Nanobody variants against a PilZ domain-containing protein

How does a binder grip a strand that offers backbone hydrogen bonds, oily side chains and positive charges side by side, with a polar loop nearby? That is the problem posed by this site on a PilZ domain-containing protein from Gammaproteobacteria. Nothing here is measured; every structure and outcome is a computed prediction.

Target sequence: MLGYDDKRNFFRMMLNSPCELTVHDDESTRSIPAVCKDISATGMSFEVEEESVEIGTRVDVAIESTSSQIPSLNAKAKVVRCDSSTDSSCIIGVEISEMN

Starting nanobody: QVQLVESGGGLVQAGGSLRLSCAASGRTSSINLIGWYRQAPGKQRELVAAITSEGVLLYGDFVKGRFTISRGNAKNTVYLQMNSLSVEDTAVYYCAALLRVDILRLRIDIVEIDYWGQGTQVTVSS

Folding the sequences together gives this model.
Amino acid sequence: MLGYDDKRNFFRMMLNSPCELTVHDDESTRSIPAVCKDISATGMSFEVEEESVEIGTRVDVAIESTSSQIPSLNAKAKVVRCDSSTDSSCIIGVEISEMN
Amino acid sequence: QVQLVESGGGLVQAGGSLRLSCAASGRTSSINLIGWYRQAPGKQRELVAAITSEGVLLYGDFVKGRFTISRGNAKNTVYLQMNSLSVEDTAVYYCAALLRVDILRLRIDIVEIDYWGQGTQVTVSS
């Protein structure tokens, strides 16, 4: 039924926090700086200084929080969306698989 | 005790903007989260936006960047700037306050809200 779901109680939390992503390529890894824009029940989004990141790429997320309401986060995730932001950056959406 | 009083509602044409205010009084230092819910006719209340005592911003998915919550200099007033309004935004908007919150759950059930305002009507005409 349309609108029957209790999704109206869920929210998107705006972080806009610097963070570090560990990107897993086939045989190697690289650590890149990013800005974590937000987190919701379904995932997270980041702005990264790369033109694109391939959908399906696995990433490890490390965010250190300065707020007493948000502890530091470590997560394993998979890129499910990539949207261009500038010629040298994009906004990626990730689906979270594990969080500590 | 905390009292919440909303203002700024009214009639606005589609595409327009409104700014709602909520003034909190009483033991406001105990508030951990303050924000806005809305209730359209025939629907249940839904989260619009909230701000925590440490400044963390929360938004309902339907907002999509159109609304902005902010806090006044004295921290006992919060504002909801509503832009690009459509008929679907017609509702009573309620200020809400919560004394304890675990925002890492990424949800707040309306039964958890500790204080509600009386509501202010927003009507968007086509």

Numbering runs sequentially along each chain, not by an antibody scheme. Every swap is in the binder, and each variant is built on and compared with the baseline, the best design so far.

1. What follows from R to Y at position 107 and V to D at position 111, in CDR3? Result: The predicted effect is positive, and this becomes the baseline. Y107 keeps target F10 and trades N9 for R8. D111 forms a salt bridge with target K7, where valine had no lasting contact, and binder I110 gains a backbone hydrogen bond to that lysine. Both swaps lower the binder's charge, which plausibly suits this basic stretch.

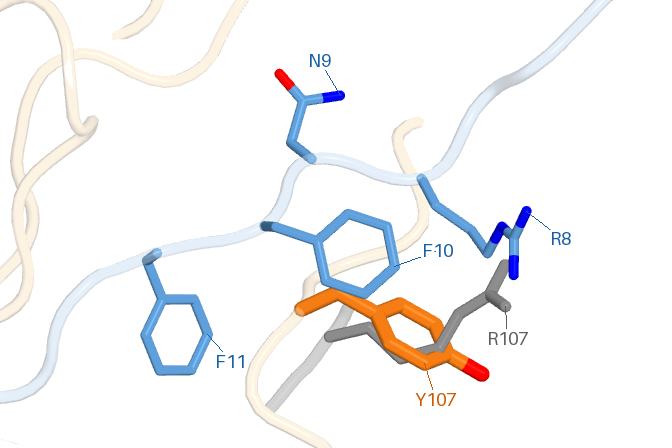
R to Y at position 107 beside target R8, N9, F10 and F11, with the old side chain gray, the new orange and the target blue. The close-ups each come from a single predicted structure, whose polar contacts are dashed; the text follows the consensus of the predictions, so the two can differ.

2. What about Y back to R at position 107, with I to L at position 108? Result: The variant underperforms in silico and is set aside. L108 keeps isoleucine's backbone bond to target N9 and its contact with F11. R107 shifts from target R8 back to N9, and binder I110 loses its backbone bond to target K7. Either swap could be responsible.

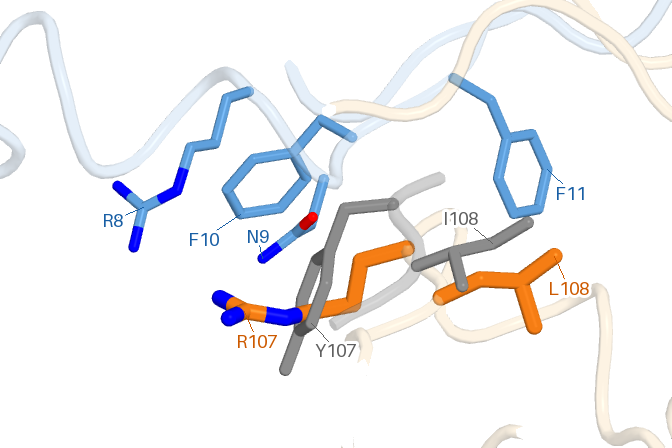
Y to R at position 107 and I to L at position 108, beside target R8 through F11.

3. How does CDR2 take T to V at position 52 and Y to R at position 59? Result: This is a far poorer predicted binder. Valine lacks the hydroxyl that hydrogen-bonds to target Q69. R59 keeps the backbone bond to target R12 but brings a like charge close to it. Both changes probably cost something.

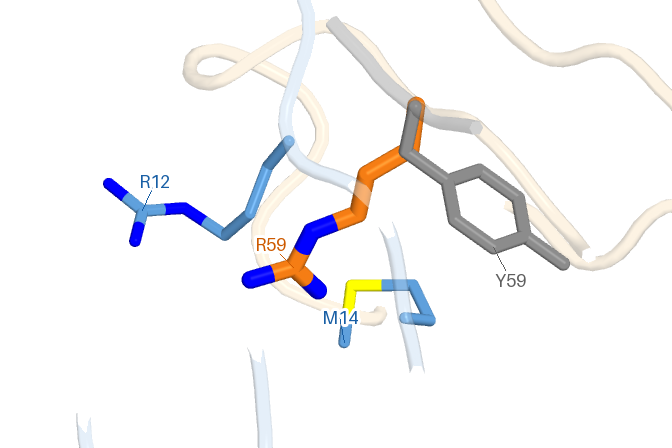
Y to R at position 59, near target R12 and M14.

4. What do S to A at position 53 and I to V at position 103 do? Result: The pair is predicted to be neutral, so the baseline stays. In CDR2, alanine gives up only a glancing contact with target Q69. In CDR3, the shorter valine keeps target M13 but loses F11 and I70, with no evident net cost.

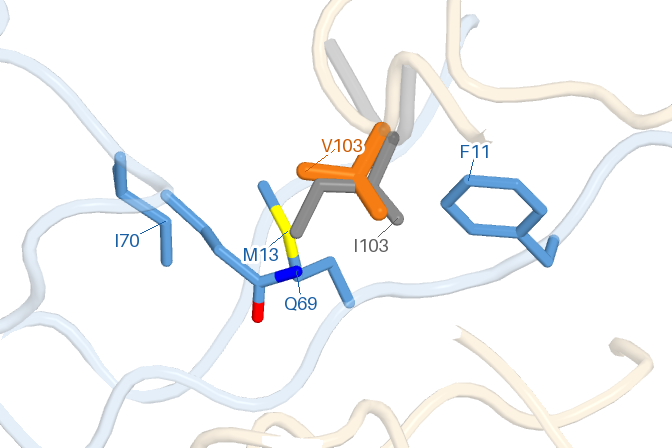
I to V at position 103, near target F11, M13 and I70.

5. What happens with L to H at position 58 and L to I at position 106? Result: The predicted effect is strongly negative, and no reliable complex emerges. In the baseline, L58 lies against target F11 and M13, and L106 against target I39 and S40. A polar ring may suit the first patch poorly, or branching near the backbone may disturb the second.

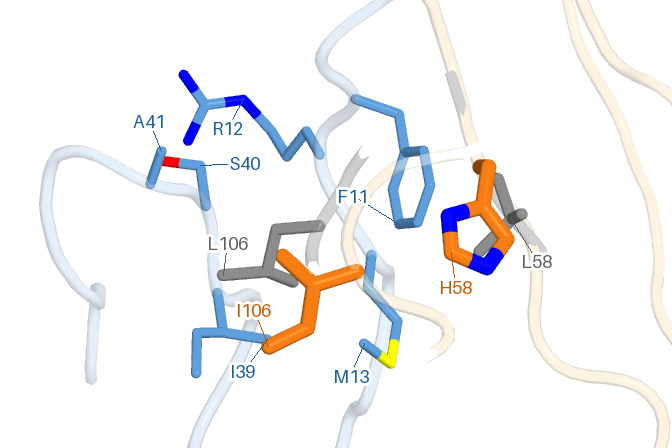
L to H at position 58 and L to I at position 106, overlaid on the baseline pose near target F11, M13 and I39.

6. And V to N at position 56, with L to V at position 58? Result: This variant greatly underperforms in silico, and its placement is uncertain. Both original CDR2 residues cover target M13, with V56 also reaching target I70 and L58 target F11. Making one polar and shortening the other probably undermines that hydrophobic cover.

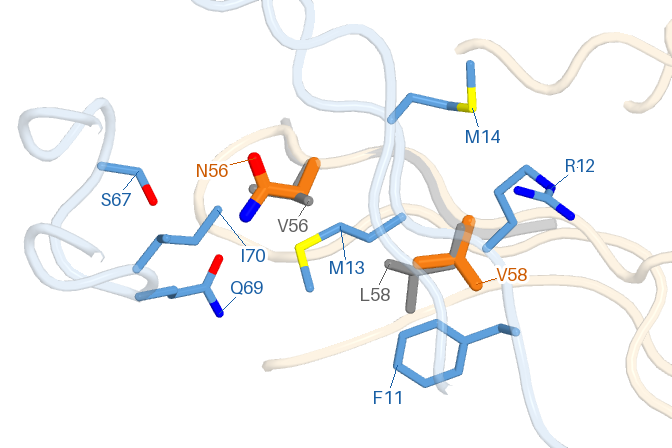
V to N at position 56 and L to V at position 58, overlaid on the baseline pose near target F11, M13 and I70.

7. How does CDR3 respond to I to P at position 108 and D to I at position 109? Result: The swaps are predicted to be highly deleterious, leaving no dependable binding geometry. Baseline I108 pairs its backbone with target N9 and touches F11, while D109 only brushes target K7 and R8. Proline, which lacks an amide hydrogen, may break the pairing, though an acid is also lost.

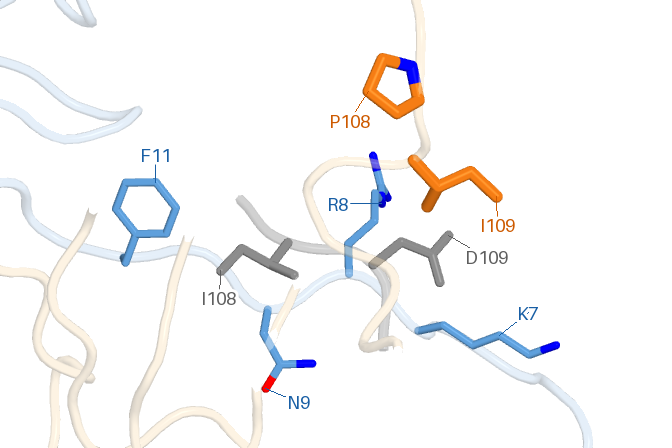
I to P at position 108 and D to I at position 109, overlaid on the baseline pose near target K7, R8, N9 and F11.

8. What comes of S to I at position 53, L to F at position 57 and Y to P at position 59? Result: Predicted binding is much poorer. I53 still only grazes target Q69, and F57 and P59 keep their backbone bonds to target M14 and R12. Binder L47 loses target N9 and binder V56 loses target M13, while the framework gains contacts with target R8. These mixed shifts do not clearly explain so large a drop.

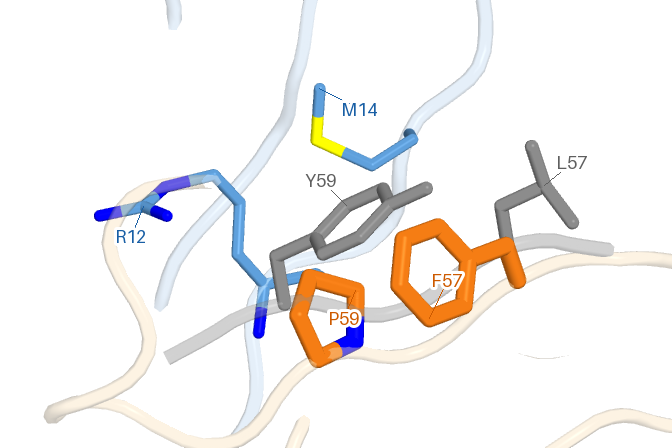
L to F at position 57 and Y to P at position 59, beside target R12 and M14.

9. What of E to S at position 54, I to L at position 103 and Y to E at position 107? Result: The predicted effect is sharply negative, with no trustworthy docking arrangement. Baseline E54 hydrogen-bonds to the target loop at S67, S68 and Q69, which serine may be too short to reach. The swaps also remove the ring against target R8 and F10 and reshape the side chain on F11, M13 and I70, so the cause is unresolved.

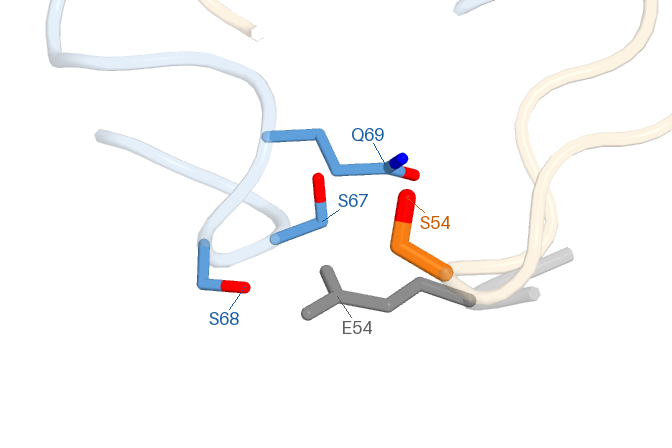
E to S at position 54, overlaid on the baseline pose near target S67, S68 and Q69.

10. How do T to N at position 52, L to V at position 58 and D to E at position 111 fare? Result: They underperform badly in silico, and the binder cannot be placed with confidence. The original residues engage target Q69, the F11 and M13 pair, and K7, respectively. V58 also appears in variant 6, which casts suspicion on it without isolating it.

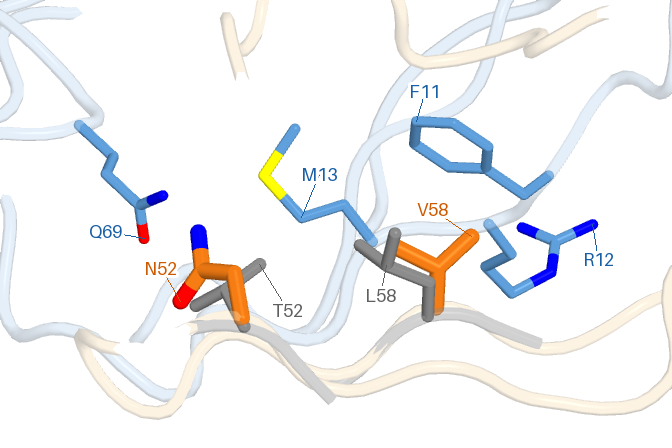
T to N at position 52 and L to V at position 58, overlaid on the baseline pose near target F11, M13 and Q69.

11. What changes with Y to M at position 59 and I to Y at position 108? Result: The variant is a poorer predicted binder. M59 still engages target R12 and M14, and Y108 target N9 and F11. Binder L47 stops resting against target N9, but the contacts otherwise offer little explanation.

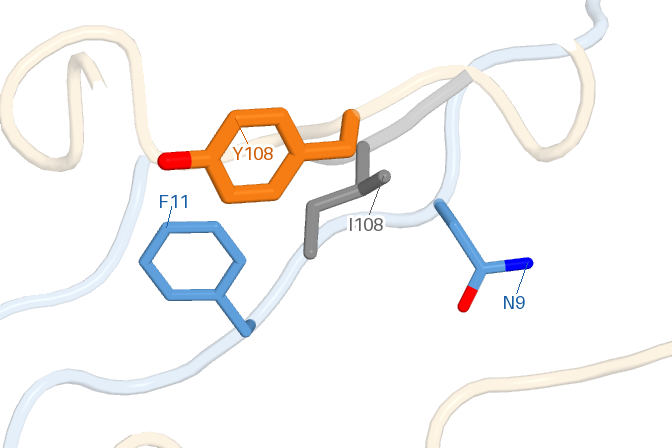
I to Y at position 108, beside target N9 and F11.

12. What about L to F at position 57 with Y to W at position 59? Result: This pair is predicted to be strongly deleterious. Both backbone bonds survive, but F57 loses leucine's packing against target M14, while W59 adds packing against target R12. Two enlarged side chains may fit poorly along this strand.

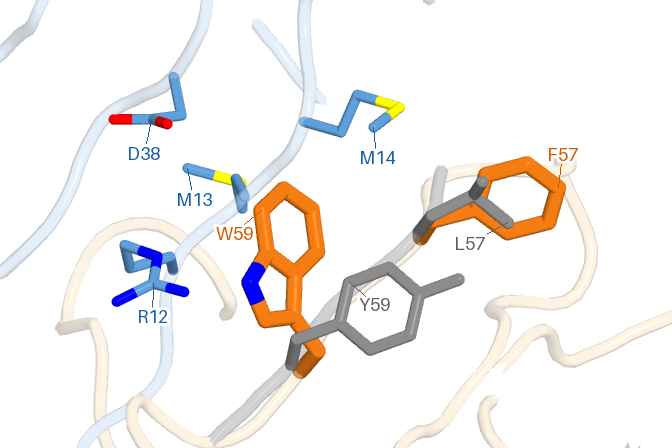
L to F at position 57 and Y to W at position 59, near target R12, M13 and M14.

13. What follows from V to I at position 56 and I to L at position 110? Result: The variant outperforms the baseline in silico and replaces it. I56 touches the same target M13 and I70, perhaps filling the space better with its extra carbon. L110 keeps the backbone bond to target K7 without packing against it, and framework Q44 gains a hydrogen bond to the backbone of target D6. Neither swap can be credited alone.

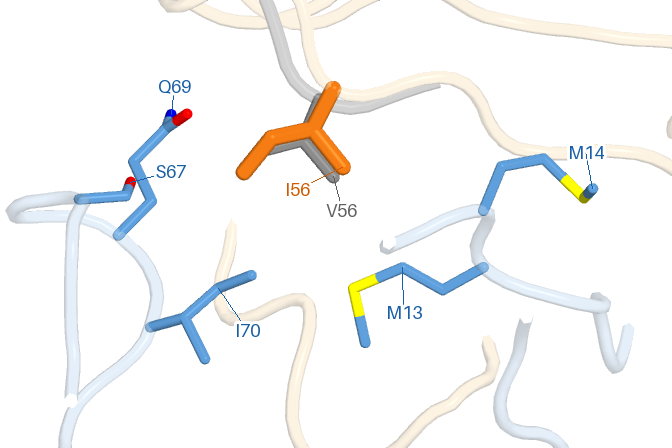
V to I at position 56, near target M13 and I70.

14. How do E to D at position 54, V to I at position 101 and L to F at position 106 combine? Result: The predicted effect is about neutral, and the baseline stands. F106 adds packing on target F11, M13, A41 and M99. The shorter D54 loses hydrogen bonds to target S67 and the S68 backbone, and binder I103 loses target I70. Position 101 still just skims target Q69. Gains and losses may cancel.

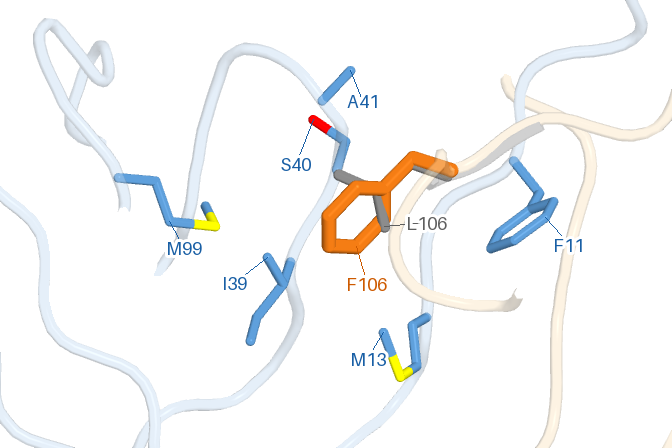
L to F at position 106, among target F11, M13, I39, S40, A41 and M99.

15. And N to E at position 32, I to L at position 103 and L to F at position 106? Result: This is a better predicted binder, and all three swaps enter the baseline. F106 extends beyond target I39 and S40 to M13, A41 and M99, while L103 retains target F11, M13 and I70. Position 32, in CDR1, remains at the fringe of target Q69. The ring's wider reach may pay off here because binder E54 is intact, although the companion swaps could contribute.

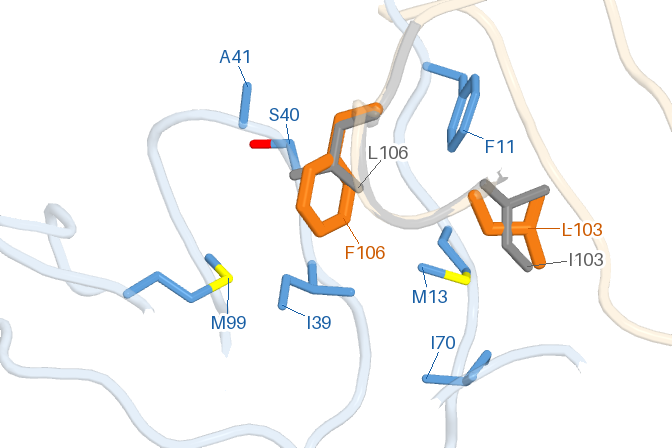
I to L at position 103 and L to F at position 106, among target F11, M13, I39, I70 and M99.

16. What happens with L to M at position 57 and L to Y at position 58? Result: The predicted effect is heavily negative. M57 keeps its backbone bond to target M14 but loses the packing. Y58 still meets target F11 and M13, yet binder L103 loses target M13, suggesting that the ring crowds this shared patch.

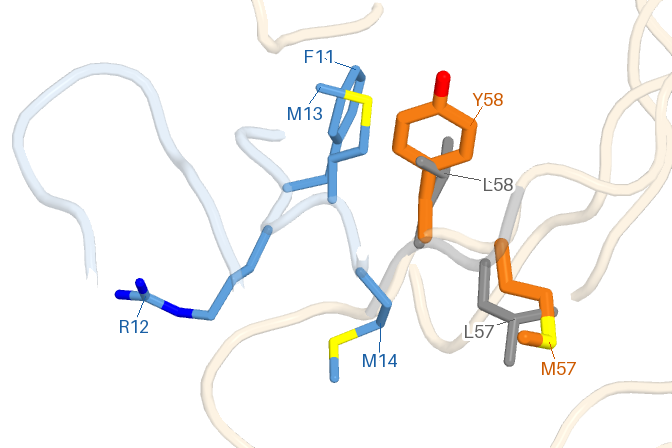
L to M at position 57 and L to Y at position 58, beside target F11 through M14.

The best design is variant 15, which also carries the swaps of variants 1 and 13. It is a far better predicted binder than the start, with a confidently modelled interface, and differs by E32, I56, L103, F106, Y107, L110 and D111.

Final sequence: QVQLVESGGGLVQAGGSLRLSCAASGRTSSIELIGWYRQAPGKQRELVAAITSEGILLYGDFVKGRFTISRGNAKNTVYLQMNSLSVEDTAVYYCAALLRVDLLRFYIDLDEIDYWGQGTQVTVSS

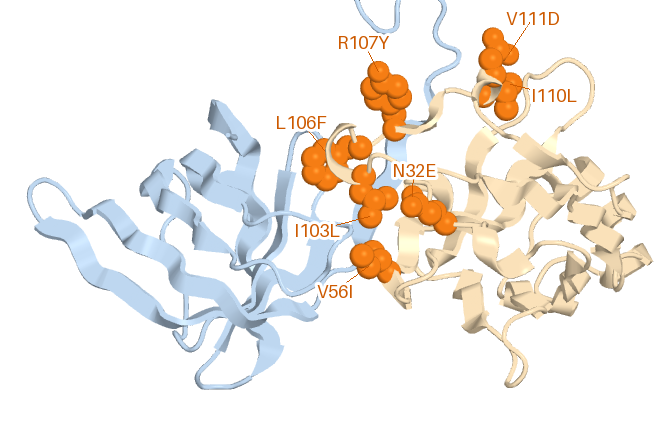
The final complex, with the target pale blue, the binder pale orange and side chains that differ from the start as orange spheres.

What does this target want from a binder? The predictions favor backbone pairing from two loops: binder positions 57 and 59 with target M14 and R12, and positions 106, 108 and 110 with target F11, N9 and K7. They favor aliphatic side chains at binder positions 56, 58, 103 and 108 around target F11, M13 and I70, with room for phenylalanine at 106. At the polar edges, the best design sets T52 and E54 against the target's S67 to Q69 loop, Y107 against target R8 and F10, and the acids D61 and D111 against target R12 and K7.

Because swaps always come in groups, the warnings are inferences. The predictions favor keeping binder L57, L58 and Y59, and avoiding positive charge beside the target's arginines, polar residues on the hydrophobic patch, proline in the paired segments and a shorter side chain at position 54.